The target is general stress protein CsbD from Chryseobacterium.

Target sequence: METNHNRPRIPFKITGDWKTQSKQLKEKFSVLTDWDLLFTEGKERELIEKVGNRLRKNREEVIDLLKYMNLSSI

Starting nanobody, numbered sequentially along the chain: QVQLQESGGGSVQAGGSLTLSCAASGYTFSNYIMGWFRQAPGKENEGVAAITALLGLTTYADSVKGRFTISRDNAKDTVYLRMNSLKPEDTAIYYCASLDVRDSSVNTYQYWGQGTQVTVSS

Structure prediction before any mutation:
Amino acid sequence: METNHNRPRIPFKITGDWKTQSKQLKEKFSVLTDWDLLFTEGKERELIEKVGNRLRKNREEVIDLLKYMNLSSI
Amino acid sequence: QVQLQESGGGSVQAGGSLTLSCAASGYTFSNYIMGWFRQAPGKENEGVAAITALLGLTTYADSVKGRFTISRDNAKDTVYLRMNSLKPEDTAIYYCASLDVRDSSVNTYQYWGQGTQVTVSS
Repeated sequence: METNHNRPRIPFKITGDWKTQSKQLKEKFSVLTDWDLLFTEGKERELIEKVGNRLRKNREEVIDLLKYMNLSSI
Repeated sequence: QVQLQESGGGSVQAGGSLTLSCAASGYTFSNYIMGWFRQAPGKENEGVAAITALLGLTTYADSVKGRFTISRDNAKDTVYLRMNSLKPEDTAIYYCASLDVRDSSVNTYQYWGQGTQVTVSS
């Protein structure tokens, strides 16, 4: 079966303090809801889809957004 | 192969300004999130600022908000950190780093420069 083109070829992982990062995302994008940003470790694909749908951004743009917010992942 | 080279560090008095540059080579610069980090003696490495690869967005550590500005010039493969209103506590070695948006096996900054010293005297 052909893979879903929304499935990441290499797993993306949220690192750092998601509570702080999600608050900052809501401040930058007021259209995001708590539901859009609901995240459990291992569920990065679902988060990317919800945020992308809300912001009308593709997977790479959402990953760009999520990675750059994580200054603590050094 | 991949190289990041910082420049623009030096000594200034408190209240002064410096602009750091980081020239990148060996990869497609526009695919990378760029970040600035710093490490003072005896302290952990601290994220200072980051700028997205695709979205034109910036973020900053609380300690530098309103004083520092990150920017990038994809035509010159260069990222900048404009530092205003410098304080002695900003004294550190500053590093630029890059994070590939397209390589999801990389979840943290993967390429690092050698660092440039910034010293702020009171």

All structures and binding effects here are computed, not measured.

The first variant is S104Y+T108V, in the binder's CDR3. S104 hydrogen-bonds to the backbone of target I10 and lies against I10 and F12, while T108 grazes target S73. The pair likely makes the binder neither tighter nor looser than the baseline, the best design so far, and is not kept. Y104 rests on target P11, F12 and I63, perhaps trading a hydrogen bond for comparable nonpolar contact. V108 finds no lasting partner.

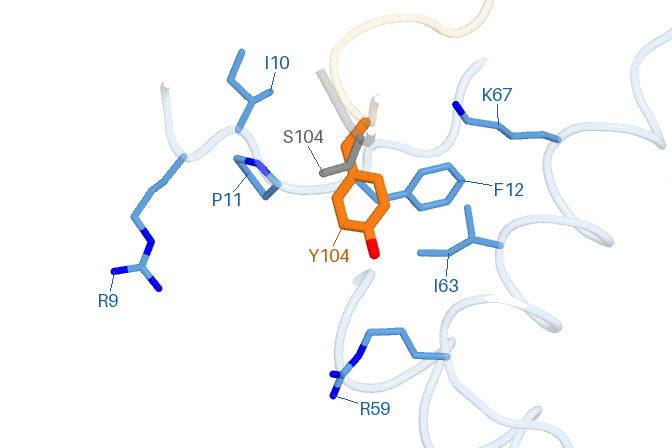
S104Y near target I10, P11, F12 and I63, with the old side chain gray, the new one orange and target residues blue. Here and below, any dashes link polar atoms that lie close in one sampled model; a bond that most other predictions lack is treated as absent in the text.

L55E+L99W edits CDR2 and CDR3. L55 nestles against target K57, E61 and L65, its backbone bonding to D64, and L99 touches target K67. All told, the variant is predicted to bind more weakly and is dropped. No reliable complex emerges, but a carboxylate beside target E61 and D64 is a plausible liability, as is tryptophan's bulk.

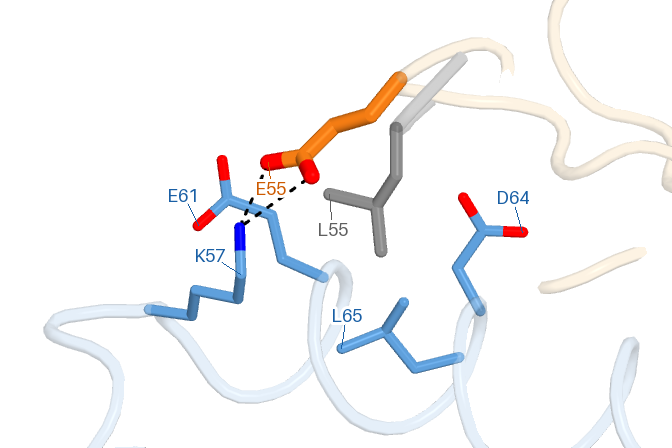
L55E with target K57, E61, D64 and L65.

S104G+V106S removes the serine side chain by target I10 and replaces a CDR3 valine whose backbone bonds to target K67. Predicted affinity is similar, so the baseline stands. Both positions make backbone bonds to those same partners, which may explain the tolerance. The binder shifts, its T52 gaining a bond to target D64 while its I33 and T59 leave target Y68.

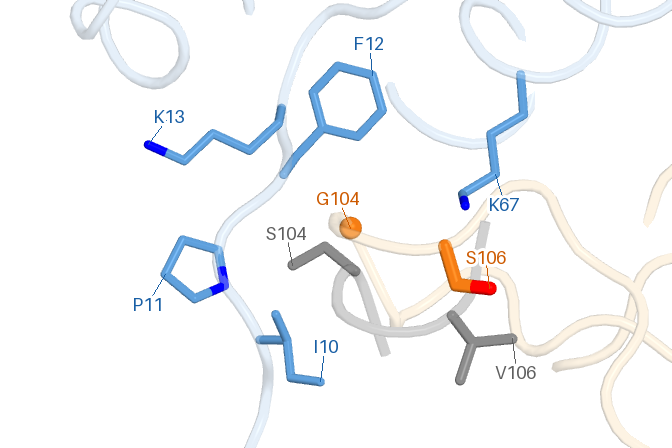
S104G+V106S near target I10, F12 and K67, with the old binder laid onto the new pose.

L54Q+S104D pairs the same serine with a CDR2 leucine that covers target E60, E61 and D64. Should the binder carry both edits, its affinity is expected to fall, and they are set aside. The pose is uncertain. Glutamine may cover those side chains less well than leucine, but the two edits cannot be judged separately.

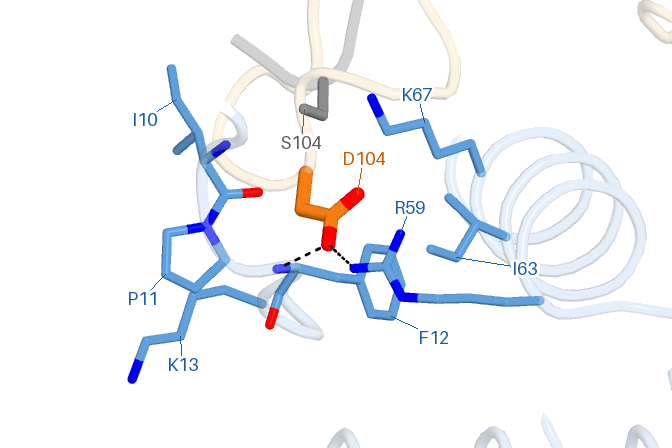
S104D with target I10, F12, R59 and I63.

L55S+D103E changes the leucine beside target L65 and a CDR3 aspartate whose backbone bonds to target K67. The predicted verdict is a loss, and the baseline stays. There is no dependable pose to inspect, though serine is probably too small and polar to replace leucine's packing.

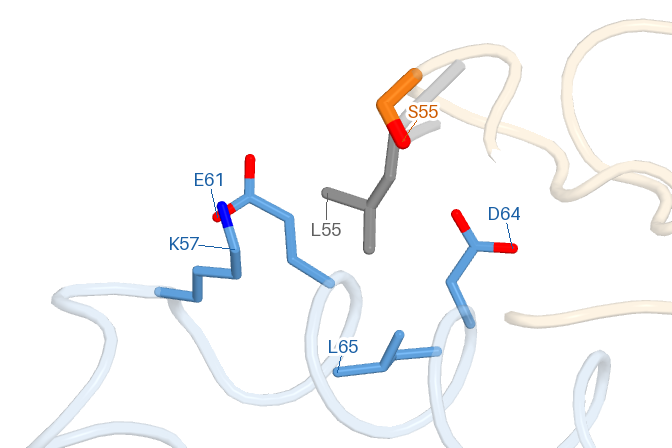
L55S near target K57, E61 and L65, with the variant laid onto the baseline pose.

S104R+N107V alters the serine by target I10 and a CDR3 asparagine that brushes target F12, K13, T15 and S73. Predicted binding goes down, and neither edit is kept. The variant does not settle convincingly on the target. Arginine might be repelled by nearby target R59, and valine has no side-chain hydrogen bonds to offer.

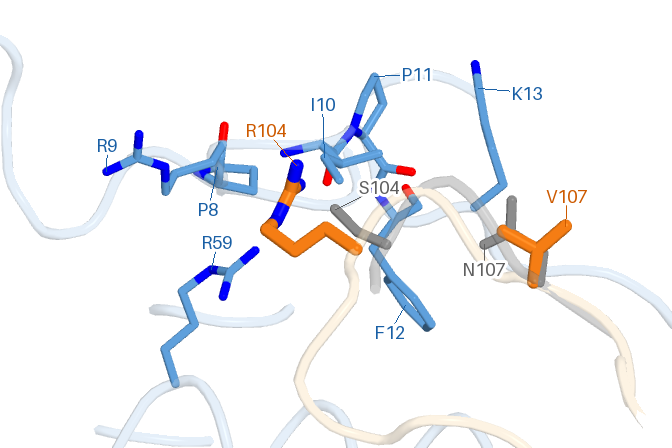
S104R+N107V near target I10, F12, K13 and R59, with the variant laid onto the baseline pose.

T52L+N107I replaces that asparagine again, along with a CDR2 threonine tucked against target D64 and Y68. It likely makes the binder looser than the baseline and is discarded. With the placement unresolved, crowding at 52 and lost polarity at 107 are only candidate explanations.

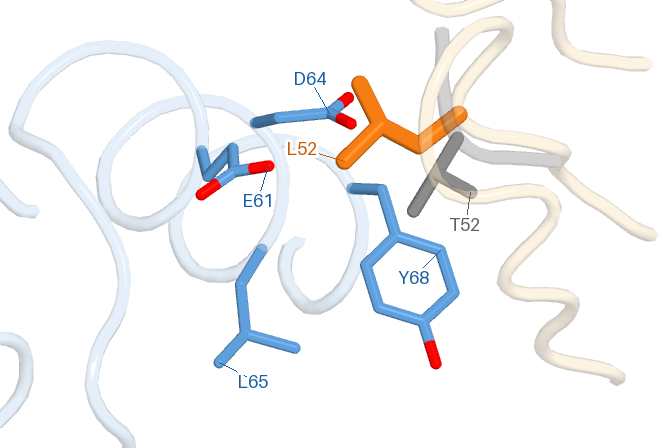
T52L near target D64 and Y68, with the variant laid onto the baseline pose.

L55N+Y109K returns to the leucine on target K57, E61 and L65, and changes a CDR3 tyrosine with no persistent contact. Overall, the variant is predicted to bind far more weakly and is rejected. It has no trustworthy pose. Each polar replacement of L55 has accompanied a loss, suggesting a need for nonpolar bulk, although each came with another edit.

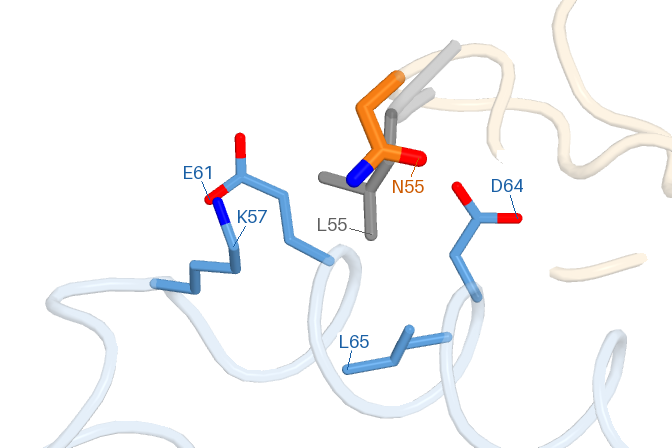
L55N near target K57, E61 and L65, with the variant laid onto the baseline pose.

L54F+V106R edits the leucine over target E60, E61 and D64 and the valine whose backbone bonds to target K67. Predicted affinity is far higher, and this variant becomes the baseline. Both new residues keep their predecessors' partners, but the pose shifts. Binder I33 (in CDR1) and L99 reach target L71 as binder T59 leaves it, and binder V101 reaches target I63. The broader ring may seat the binder better against this helix, though arginine's share is unknown.

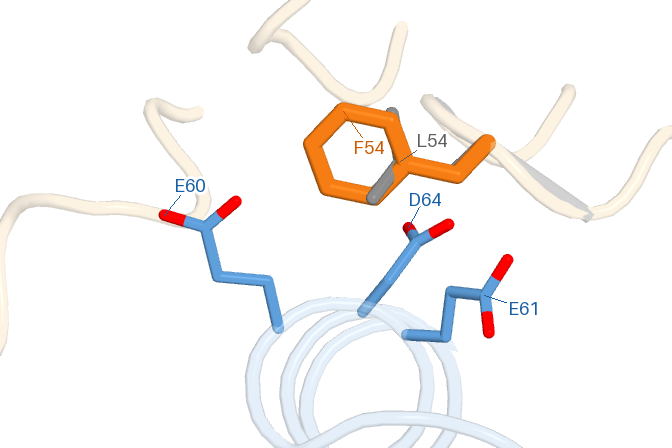
L54F with target E60, E61 and D64.

A50I+S104D enlarges a CDR2 alanine that scarcely reaches target Y68 and replaces the serine bonded to target I10. With these edits, affinity is expected to rise, and both join the baseline. I50 meets target Y68, L71 and S72, apparently filling spare room. D104 lies against target F12 and forms a salt bridge with R59, while binder T59 gains a hydrogen bond to target Y68. S104D earlier accompanied a loss, so its partner edit or the surrounding design evidently matters.

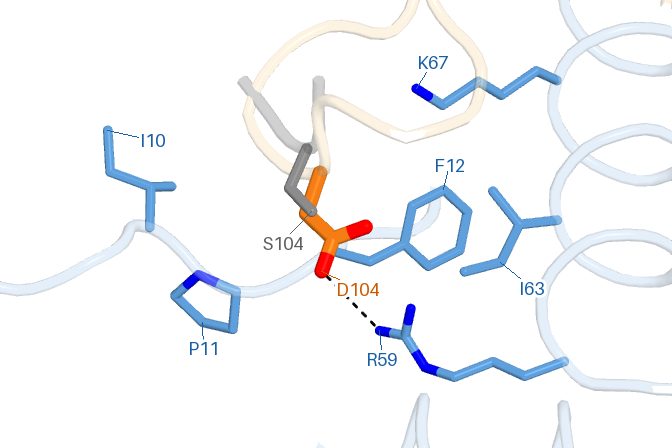
S104D with target I10, F12 and R59.

T59L+D104E changes that CDR2 threonine, which touches target Y68 and S72, and lengthens the aspartate paired with target R59. The computed verdict is a loss, so the baseline is unchanged. E104 keeps the salt bridge and adds a bond to the target's F12 backbone and contact with I63. L59 keeps its packing but cannot hydrogen-bond to target Y68, and binder I33 also loses that ring. The weakened hold on the tyrosine may outweigh the additions.

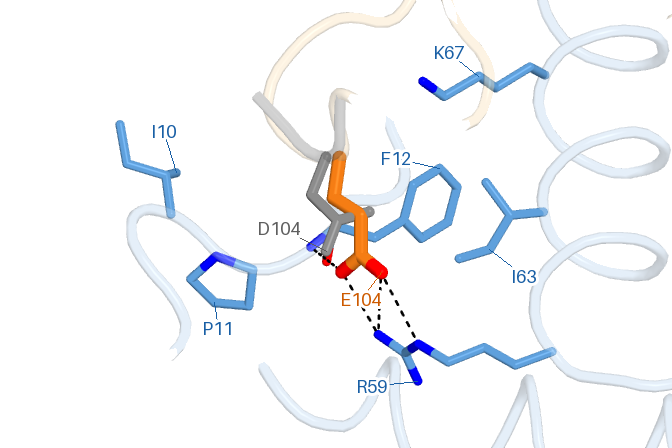
D104E with target F12, R59 and I63.

N107D+Y109D edits two residues that engage the target in the current baseline. N107 bonds to target T15 and the K13 backbone, and through its own backbone to N70, while Y109 rests on target L71. Predicted binding goes down sharply, and the pair is dropped. No credible pose results. Aspartate lacks asparagine's side-chain hydrogen donor and would make a poor partner for leucine, so either edit could hurt.

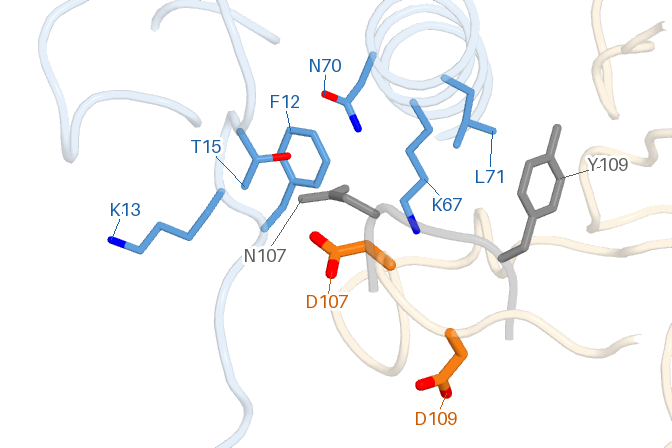
N107D+Y109D near target K13, T15, N70 and L71, with the variant laid onto the baseline pose.

D103W+Y109S replaces the aspartate whose backbone bonds to target K67 and the tyrosine on target L71. It likely makes the binder much looser and is not adopted. W103 lies against target E44 instead, S109 has no stable contact, and in the shifted pose binder I33, I50 and T59 lose contacts with target Y68. Losing these CDR3 supports may unseat the other loops.

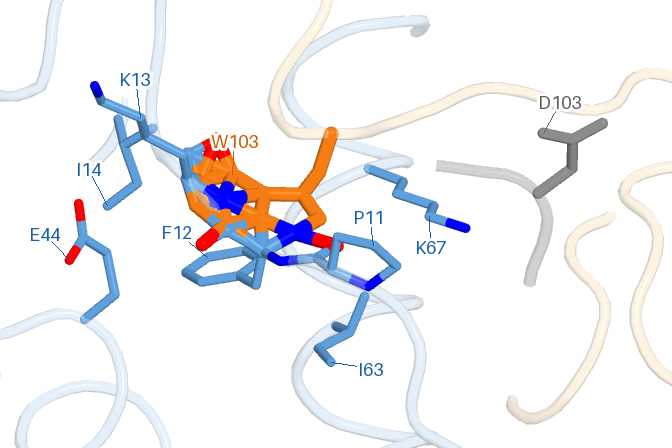
D103W near target E44 and K67, with the old binder laid onto the new pose.

R102K+S105D changes a CDR3 arginine salt-bridged to target E60 and a serine touching target I10. On balance, the variant is predicted to bind far more weakly, leaving the baseline in place. K102 retains the bridge, but D105 only skims target I10, P11 and F12. The binder moves, and its I33, L55 and L99 lose target Y68, D64 and L71, respectively. New polar contacts, including a bridge from binder D103 to target R9, seem not to repay that packing.

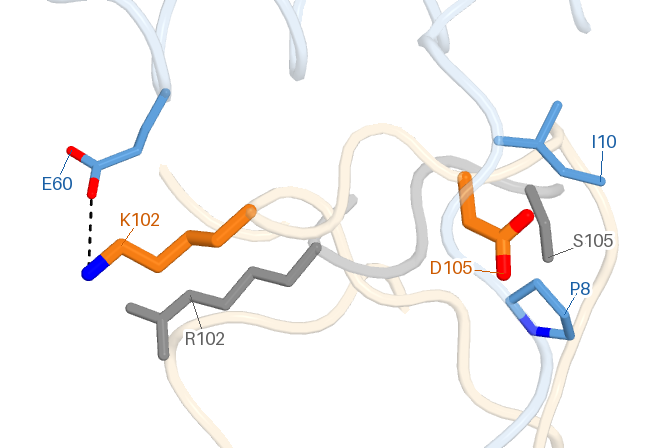
R102K+S105D with target I10 and E60.

A53S+N107D edits a CDR2 alanine whose backbone bonds to target D64 and the asparagine linking target K13, T15 and N70. Predicted affinity is far lower, and neither edit is retained. The binding geometry is undetermined. Both variants with N107D fare badly, which points to the amide's importance without isolating it.

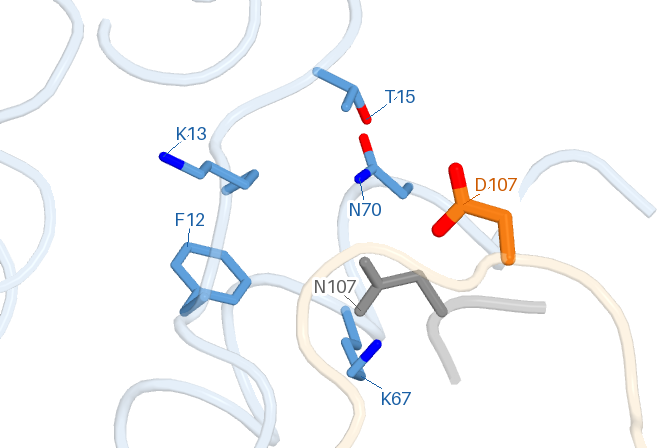
N107D with target K13, T15 and N70.

F54L+V101M restores leucine over target E60, E61 and D64, and replaces a CDR3 valine that touches target I63 and D64 and bonds through its backbone to K67. If the binder carries both, its affinity is expected to fall steeply, so the baseline stays. L54 keeps the same partners, while M101 reaches target E60 but loses the K67 bond. Binder I33 and I50 also leave target Y68. The result fits a preference for phenylalanine at 54, but methionine could equally be responsible.

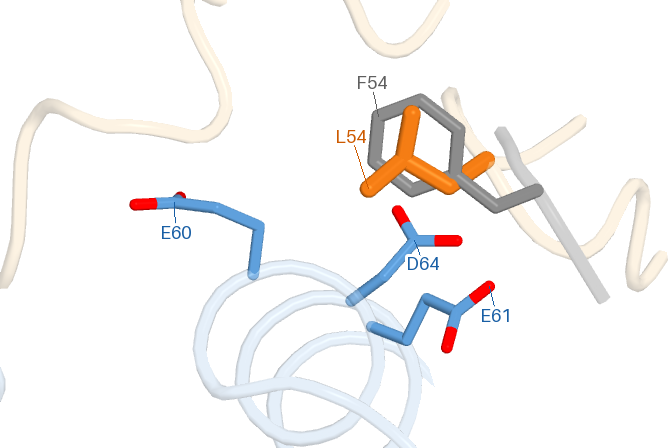
F54L with target E60, E61 and D64.

The best design overall is A50I+L54F+S104D+V106R, predicted to bind far better than the starting nanobody, with moderate confidence in its modelled interface.

Final sequence: QVQLQESGGGSVQAGGSLTLSCAASGYTFSNYIMGWFRQAPGKENEGVAIITAFLGLTTYADSVKGRFTISRDNAKDTVYLRMNSLKPEDTAIYYCASLDVRDDSRNTYQYWGQGTQVTVSS

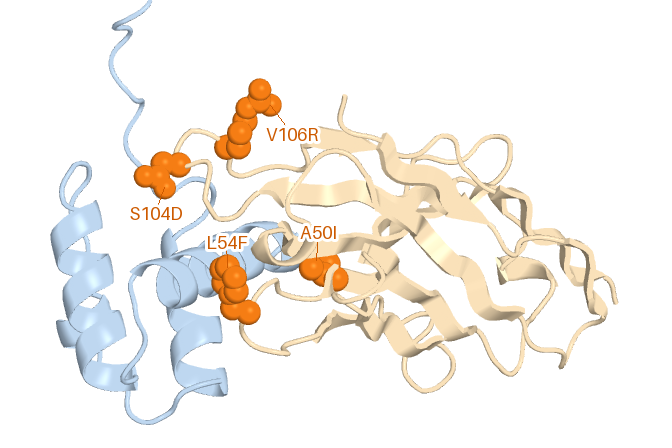
The final complex, with the target pale blue, the binder pale orange and side chains that differ from the start as orange spheres.

The predictions favor a binder that holds the target's helical surface from R59 to S72. Target D64 takes backbone hydrogen bonds from binder positions 53 to 55, and target K67 takes them from 100, 101, 103 and 106. Around these anchors, the favored design has phenylalanine at 54, leucine at 55 and compact valine at 101. It covers target Y68 and L71 with binder I33, I50, L99 and Y109, and places a hydrogen-bonding threonine at 59. Binder R102 and D104 complement target E60 and R59, and N107 offers an amide to target K13 and T15. Position 104 tolerates varied side chains, and R106 is retained with no clear side-chain role.

Since every edit was paired, these preferences remain inferences. The predictions argue against polar residues at 55, against replacing N107 or Y109 with the side chains tried here, and against changes that loosen the hold on target Y68.